The target was a DUF1643 domain-containing protein from Flavobacteriaceae, and the sequence used may represent just one domain of it. The binding site centered on a short helical stretch presenting proline, methionine, threonine and lysine side chains, bordered by loops with several charged residues.

Target sequence: MKYYCLPENDNEKRFALGIKGKRNLLCIALNPNTANAEKLDGTTRNLERIARDNGYDGWLMTNLYPTRNPKGNNLLNEADEKLFWENIQSIDTLVSSKELNIKDVLLGWGDDIKAKPYFSPSIYAIYDRLNKHGLNYYAFRVNQSGNPSHPSPMTINTKYKSDEKIKLTEFDFHSYAKQFKPMNFQ

The starting design was a 68-residue minibinder: MLTPRERLEAFKDLYKEVVAENSDSKDPDFQAAKAKVKEVSDSINYDEPTDDDVDALEDAMDALTKAA

Co-folded model of the target and the binder:
Amino acid sequence: MKYYCLPENDNEKRFALGIKGKRNLLCIALNPNTANAEKLDGTTRNLERIARDNGYDGWLMTNLYPTRNPKGNNLLNEADEKLFWENIQSIDTLVSSKELNIKDVLLGWGDDIKAKPYFSPSIYAIYDRLNKHGLNYYAFRVNQSGNPSHPSPMTINTKYKSDEKIKLTEFDFHSYAKQFKPMNFQ
Amino acid sequence: MLTPRERLEAFKDLYKEVVAENSDSKDPDFQAAKAKVKEVSDSINYDEPTDDDVDALEDAMDALTKAA
Repeated sequence: MKYYCLPENDNEKRFALGIKGKRNLLCIALNPNTANAEKLDGTTRNLERIARDNGYDGWLMTNLYPTRNPKGNNLLNEADEKLFWENIQSIDTLVSSKELNIKDVLLGWGDDIKAKPYFSPSIYAIYDRLNKHGLNYYAFRVNQSGNPSHPSPMTINTKYKSDEKIKLTEFDFHSYAKQFKPMNFQ
Repeated sequence: MLTPRERLEAFKDLYKEVVAENSDSKDPDFQAAKAKVKEVSDSINYDEPTDDDVDALEDAMDALTKAA
């Protein structure tokens, strides 16, 4: 099976990955790992499960930053400004698509948003850019920190039974986003 | 929700998957994290697992997956 992947053949970055359906769930996670057009990884398989469990027949994984980090050391401390805004624009483009008709967004970046200086500002930028669309925001789980849980195997595979339905709950992104500030690229 | 015993078993299954996916790794941080998971797991009495056992294995597994 071949998955939608943007860009399709890039080992260094990924703006989006998924399967387009009639009712699509868009997820915003942290940054991409290994999944591509030919093969899912543990996190993207978990998103597929969450989408199915909540009545979506399509899903798209996006991230706060688009650089792949499969070995844990490919992320740089300095943000690439062009890449930062390309990522925000790609998410906005997906939610603007009449074909995809995205109404529902799963927030799932987890607790590691302080690991790089561009993650928290991406949250601010995404909230600011997407606010005009009237989207509904959800989490499948909220960590003790108040951050929406990441759908990684560490979380899903170790906290849920394999036959357990993983239900979405409303997440107040408006109140949550007040703690973040824009990125300064000067 | 999983019981403590079920969580410990899920961590063991995840450990096997992570190790298999990284069988060629020479990274000393990964090897140290792998050894730490095994050390923690070997110290657990699986007949009477405690919340502290789950927390310890979870911490070790988190470090392993980040080093992978």

In the starting model, binder helix 1 laid Ala10, Phe11 and Leu14 across the target's Pro153, Met154 and Thr158, while Arg7 hydrogen-bonded to the Thr158 backbone. From binder helix 3, Met61 and Thr65 also met Met154, and Glu58 and Lys66 formed salt bridges with target Lys159 and Asp112, respectively. Binder Leu2 rested against the target from Thr158 through Lys161.

All structures and binding effects were computed rather than measured, with a model scoring each interface. Each mutant was built on and compared with the best design so far, called the template.

## Mutant 1: Met1Ser

Met1, at the binder's N-terminus, only grazed target Lys159, Lys161 and Glu164. With serine in its place, predicted affinity increased, and this mutant became the template. Ser1 kept marginal contact with Lys161 and Glu164. A small polar residue may have suited this charged edge better than a long hydrophobic one, although no new interaction accounted for the gain.

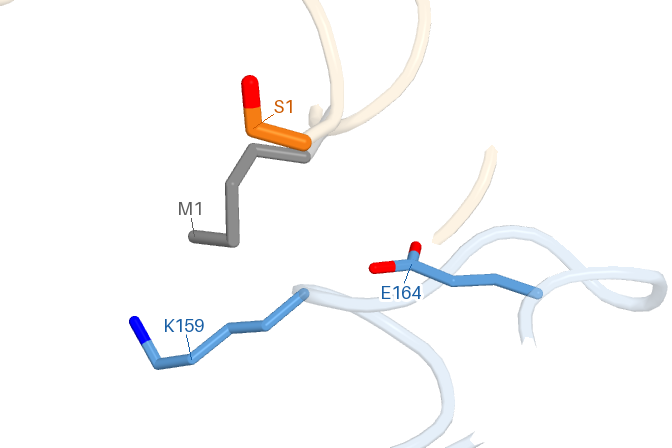
Met1Ser near target Lys159 and Glu164, with the old side chain in gray, the new one in orange and target residues in blue. These views use one predicted model apiece and draw its polar contacts as dashes; the text counts only contacts that most of the models share.

## Mutant 2: Ala63Val

This change enlarged a residue in binder helix 3 that had no consistent contact with the target. The mutant ranked about level with the template and was not kept. Valine did not engage the target either, so its extra hydrophobic bulk presumably had nothing to contribute to the interface.

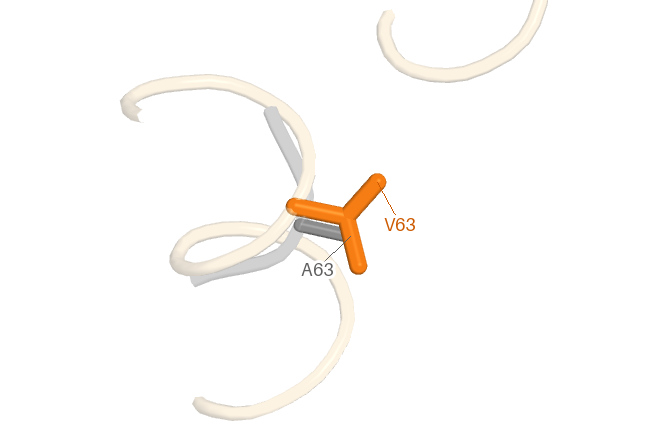
Ala63Val on the binder, with no target residue near enough to be drawn.

## Mutant 3: Arg7Leu

Binder Arg7 donated a hydrogen bond to the backbone of target Thr158, but it also sat near the like charge of Lys159. Leucine removed both the charge and the donor groups. Predicted affinity decreased sharply.

Leu7 made nonpolar contact with Thr158, and a salt bridge appeared between binder Glu21 and target Arg45. However, binder Leu2 lost its packing against Lys159 and Tyr160, and binder Ala10 came off Thr158. The arginine's hydrogen bond probably helped seat this end of the binder, which outweighed any repulsion.

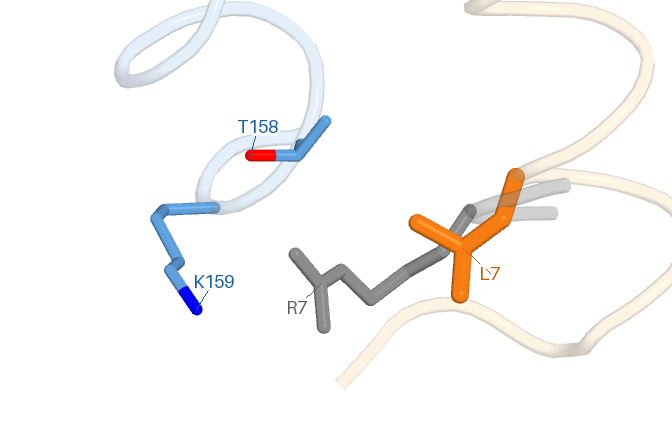
Arg7Leu beside target Thr158 and Lys159.

## Mutant 4: Asn22Asp/Lys66Tyr

On the binder, Asn22 of helix 1 brushed target Lys71, while Lys66 of helix 3 paired with target Asp112. The double mutant was far inferior by the score, and the model could not place it reliably on the target. Loss of the salt bridge was a plausible cause, since tyrosine has no positive charge, but neither change was tested alone.

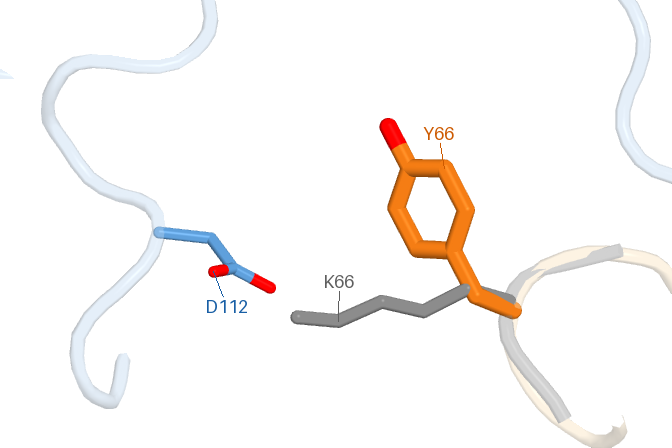
Lys66Tyr near target Asp112, with the mutant superimposed on the template's pose.

## Mutant 5: Ser1Tyr/Thr65His

Two small binder residues were exchanged for rings. Ser1 had lain at the fringe of target Lys161 and Glu164, and Thr65 had sat against target Met154. The combination was computed to be strongly unfavorable, and no dependable bound arrangement emerged. Histidine may have crowded the methionine, or tyrosine may have fitted poorly at the terminus. The two effects could not be separated.

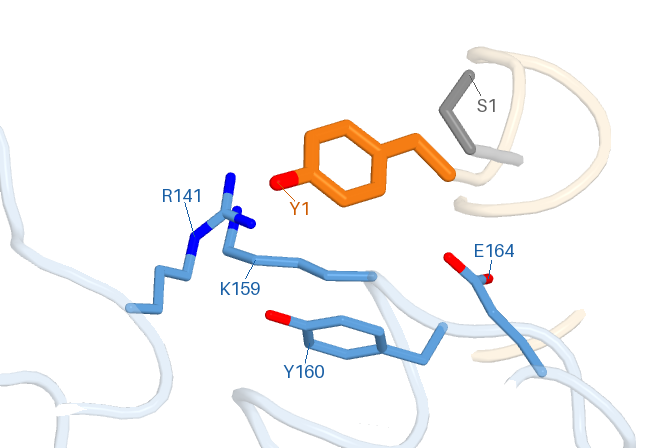
Ser1Tyr among target Arg141, Lys159, Tyr160 and Glu164.

## Mutant 6: Arg7Leu/Asn22Glu

Leucine again replaced the binder arginine that bonded to the target's Thr158 backbone, while glutamate replaced binder Asn22, at the edge of target Lys71. This mutant ranked far worse than the template, and its position on the target was uncertain. Arg7Leu had been very costly alone and could have been enough to explain the result. Adding an acid near Lys71 did not rescue it.

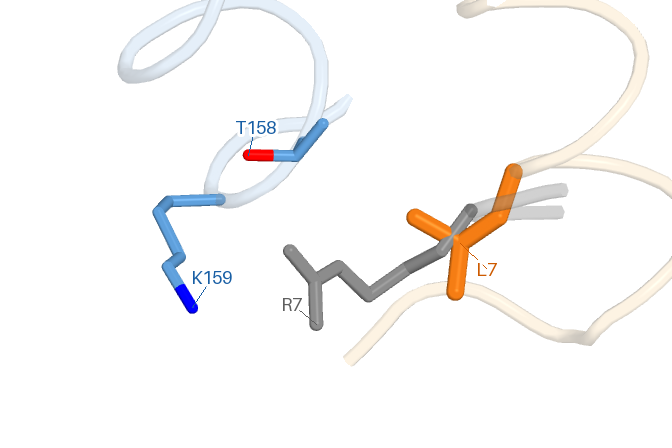
The Arg7Leu change of the double mutant, with target Thr158 and Lys159.

## Mutant 7: Glu21Ile/Asp24Tyr

Two binder acids gave way to bulky, uncharged residues. Glu21 in helix 1 had only glancing contact with target Lys71, and Asp24 in the following loop had no regular partner on the target. A large decrease in predicted affinity followed, with no trustworthy model of the complex.

Such sparse original contacts did not explain the loss. Longer-range attraction to the target's basic residues, or the shape of the binder's loop, might have mattered.

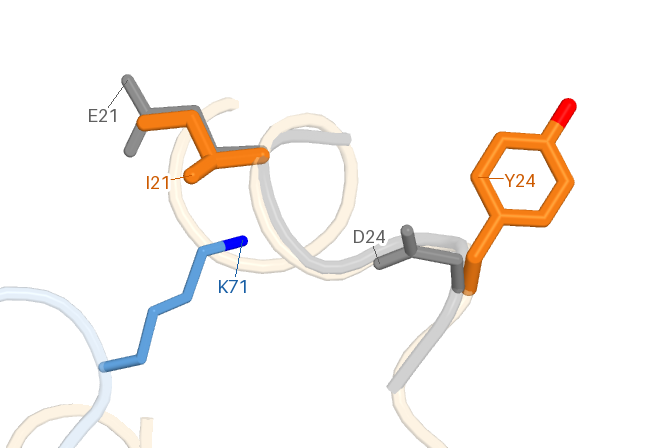
Glu21Ile and Asp24Tyr with target Lys71, after overlaying the mutant on the template's pose.

## Mutant 8: Arg7Lys

This conservative change kept the positive charge at binder position 7, replacing the residue that bonded to target Thr158 with one ending in a simple amine. It was computed to be highly unfavorable, and the binding mode was left unresolved. Charge alone was evidently insufficient. Arginine reaches farther and offers a flat array of hydrogen-bond donors, which likely matched the backbone carbonyl better.

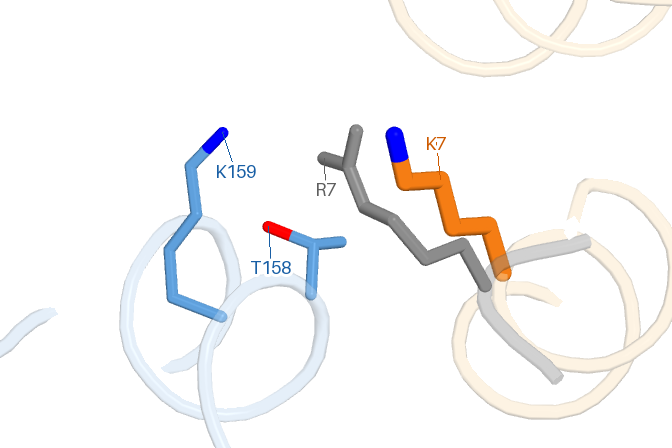
Arg7Lys next to target Thr158 and Lys159.

## Mutant 9: Arg7Gln

Here a neutral hydrogen-bonding side chain took the place of binder Arg7, by the target's Thr158 backbone and Lys159. The mutant ranked worse, though the drop was smaller than with leucine or lysine. Gln7 formed a hydrogen bond to Lys159 in place of the one to Thr158. That polar contact may have compensated in part, but the template kept its arginine.

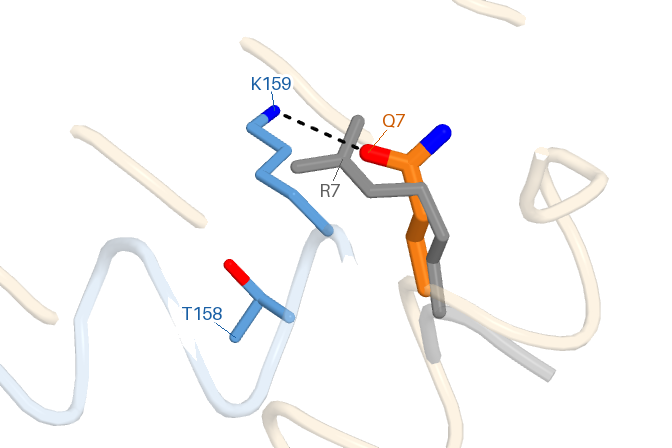
Arg7Gln alongside target Thr158 and Lys159.

## Mutant 10: Arg7Tyr/Phe11Ser

Both changes fell on the target-facing side of binder helix 1, where Arg7 bonded to Thr158 and Phe11 covered Met154 and Thr158. By the score, the result was greatly inferior, and the model did not settle on a bound structure. Serine could hardly have replaced the phenyl ring's nonpolar surface. Still, every single change at position 7 had also been unfavorable, so the share due to Phe11Ser remained unknown.

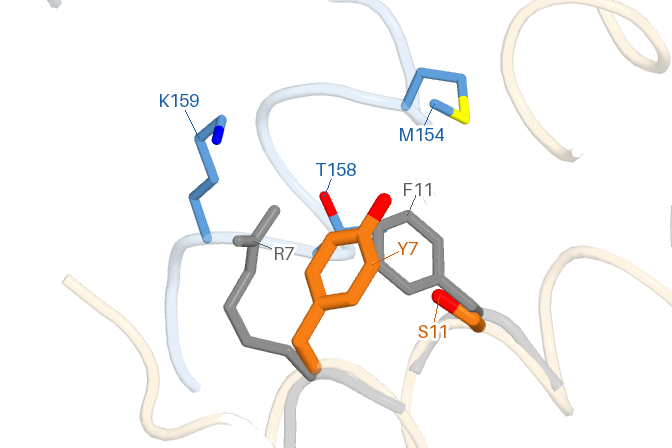
Arg7Tyr and Phe11Ser mapped onto the template's pose, with target Met154, Thr158 and Lys159.

## Mutant 11: Glu58Asp

Glu58 in binder helix 3 formed the salt bridge with target Lys159, and aspartate offered the same charge on a side chain one methylene shorter. Predicted affinity fell steeply.

Asp58 retained the bridge, and binder Glu6 even gained one with target Lys161, while binder Leu2 lost contact with target Thr158. The shorter acid may have forced a small shift that degraded nearby packing, although these contacts only partly explained so large a loss.

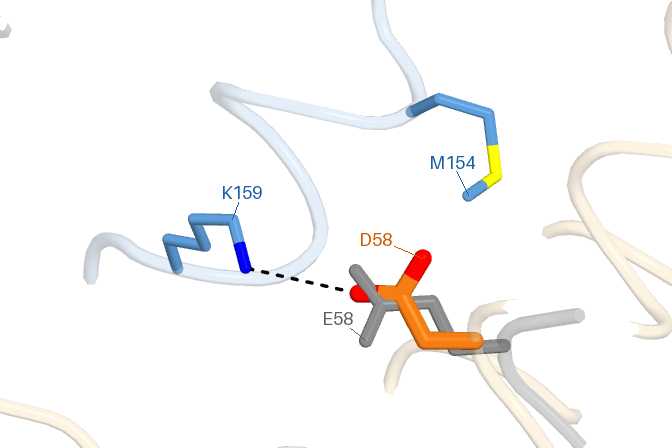
Glu58Asp with target Met154 and Lys159.

## Mutant 12: Leu2Phe/Ala68Tyr

Aromatic residues went in near both ends of the binder. Leu2 had nestled against target Thr158, Lys159, Tyr160 and Lys161, and Ala68 had shared a main-chain hydrogen bond with target Gly72. The pair ranked much worse and gave no reliable placement. Phenylalanine may have been too large for the leucine's niche, or tyrosine may have hindered the close backbone approach at Gly72.

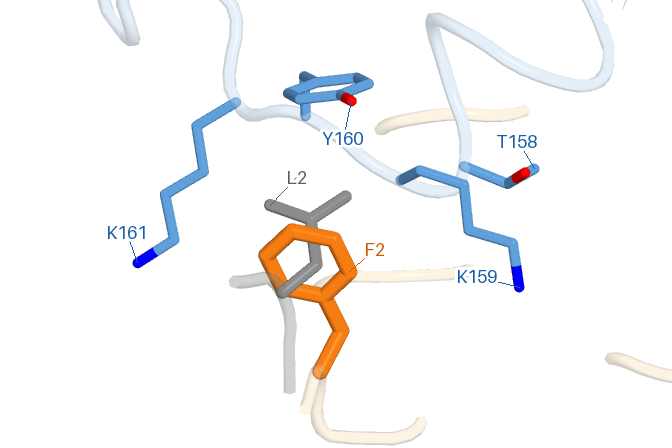
Leu2Phe against target Thr158, Lys159, Tyr160 and Lys161.

## Mutant 13: Asp13Lys/Asp51Pro

Neither Asp13 in binder helix 1 nor Asp51 in helix 3 made lasting contact with the target. Replacing them was computed to be favorable, and both changes entered the template.

Lys13 and Pro51 also stayed clear of the target, so any benefit was probably indirect. Proline can rigidify the first turn of a helix, where position 51 appeared to lie, and the pair reduced the binder's considerable negative charge. Neither change could be credited individually.

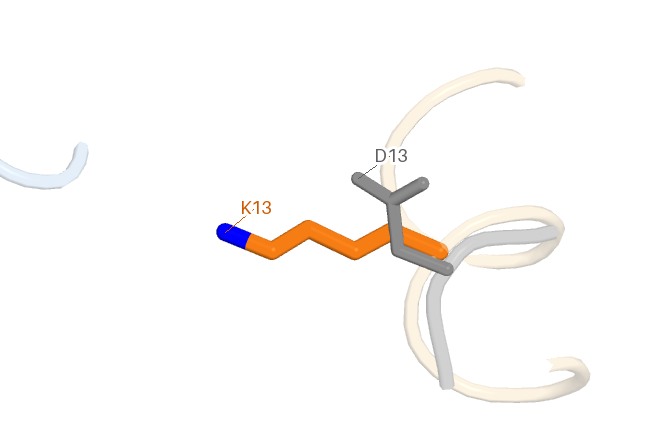
Asp13Lys on the binder, with no target residue within drawing range.

## Mutant 14: Val18Ile/Leu57Met

These changes swapped one hydrophobic residue for another in binder helices 1 and 3, at positions without persistent target contacts. The mutant was superior by the score and became the template. Ile18 and Met57 picked up no stable target contacts either. One or both may have improved packing between the helices that presented the binding face, but that was only an inference.

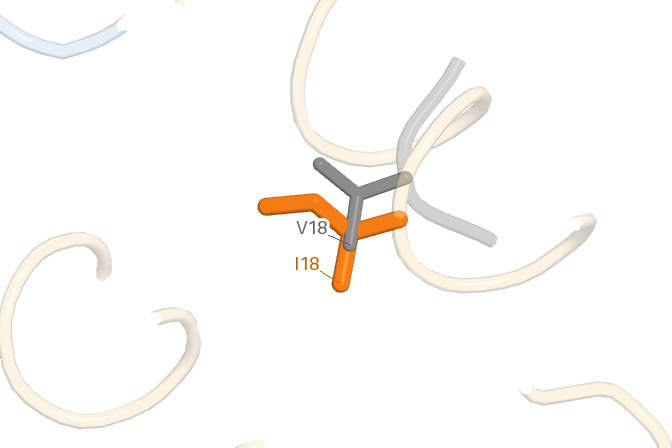
Val18Ile in the binder, too far from the target for any of its residues to appear.

## Mutant 15: Leu2Glu/Glu58Lys

In the current template, binder Leu2 lay against target Lys159, Tyr160 and Lys161, and binder Glu58 paired with Lys159. Charging the first and reversing the charge of the second greatly decreased predicted affinity. The complex was too uncertain to read new contacts from. Lys58 would likely have repelled Lys159, and Glu2 would have given up nonpolar packing, so either could have been responsible.

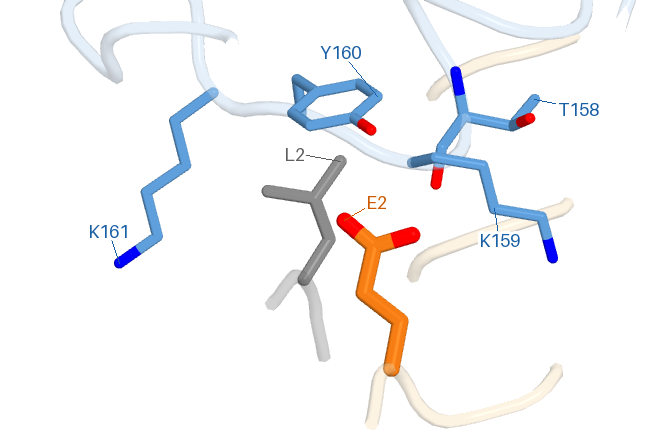
Leu2Glu near target Thr158, Lys159, Tyr160 and Lys161.

## Mutant 16: Ser23Ala/Lys26Gln

Ser23 and Lys26 sat in the binder loop after helix 1, and neither held on to the target. Predicted affinity was essentially unchanged, so the template stayed as it was. Ala23 and Gln26 likewise remained outside the interface, which probably explained why the pair was tolerated.

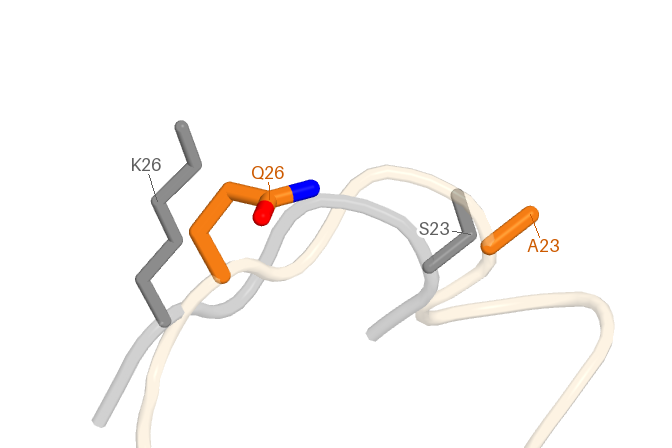
Ser23Ala and Lys26Gln on the binder, with no target residue close enough to show.

## Mutant 17: Arg5Lys

Arg5 lay in binder helix 1 and had no sustained contact with the target. The lysine version was comparable by the score and was not carried forward. Lys5 found no target partner either. The same swap had been very costly at position 7, which illustrated how much a conservative change depends on what the side chain is doing.

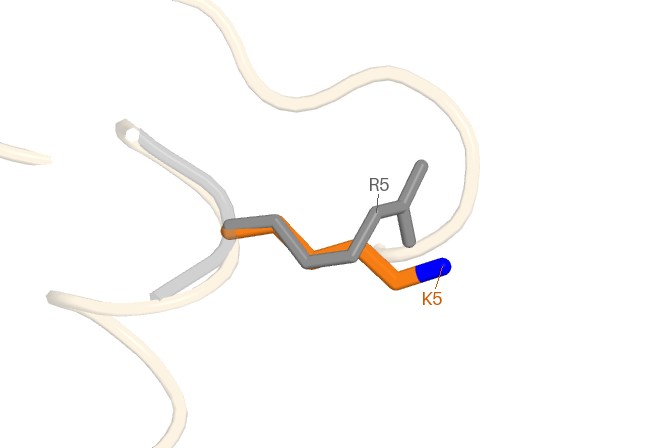
Arg5Lys on the binder, without any target residue near enough to include.

## The final design and what the predictions favored

The best design was mutant 14, which carried Met1Ser/Asp13Lys/Val18Ile/Asp51Pro/Leu57Met. It ranked far better than the starting design, and its interface was predicted with confidence.

Final sequence: SLTPRERLEAFKKLYKEIVAENSDSKDPDFQAAKAKVKEVSDSINYDEPTPDDVDAMEDAMDALTKAA

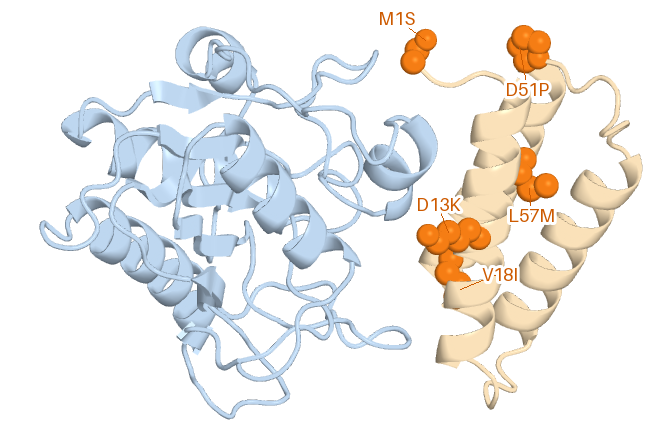
The whole final complex, with the target in pale blue, the binder in pale orange and side chains that differ from the start as orange spheres.

The predictions favored a largely nonpolar face over target Pro153, Met154 and Thr158, supplied by binder Ala10, Phe11, Leu14, Met61 and Thr65, with Leu2 against target Lys159 through Lys161. None of these positions was changed alone, so their importance was inferred from contacts and, for some, from double mutants. The clearest preferences were for arginine at binder position 7, reaching the Thr158 backbone, and for glutamate over aspartate at position 58, opposite Lys159. Binder Lys66 facing target Asp112 also seemed worth keeping, on less direct evidence.

The predictions disfavored replacing Arg7 or shortening Glu58. They also disfavored the paired changes that put bulky rings at the rim, reversed the charge facing Lys159, or removed the acids at binder positions 21 and 24. The computed gains came from a small polar N-terminal residue and from changes away from the contact surface, with the main interface side chains left intact.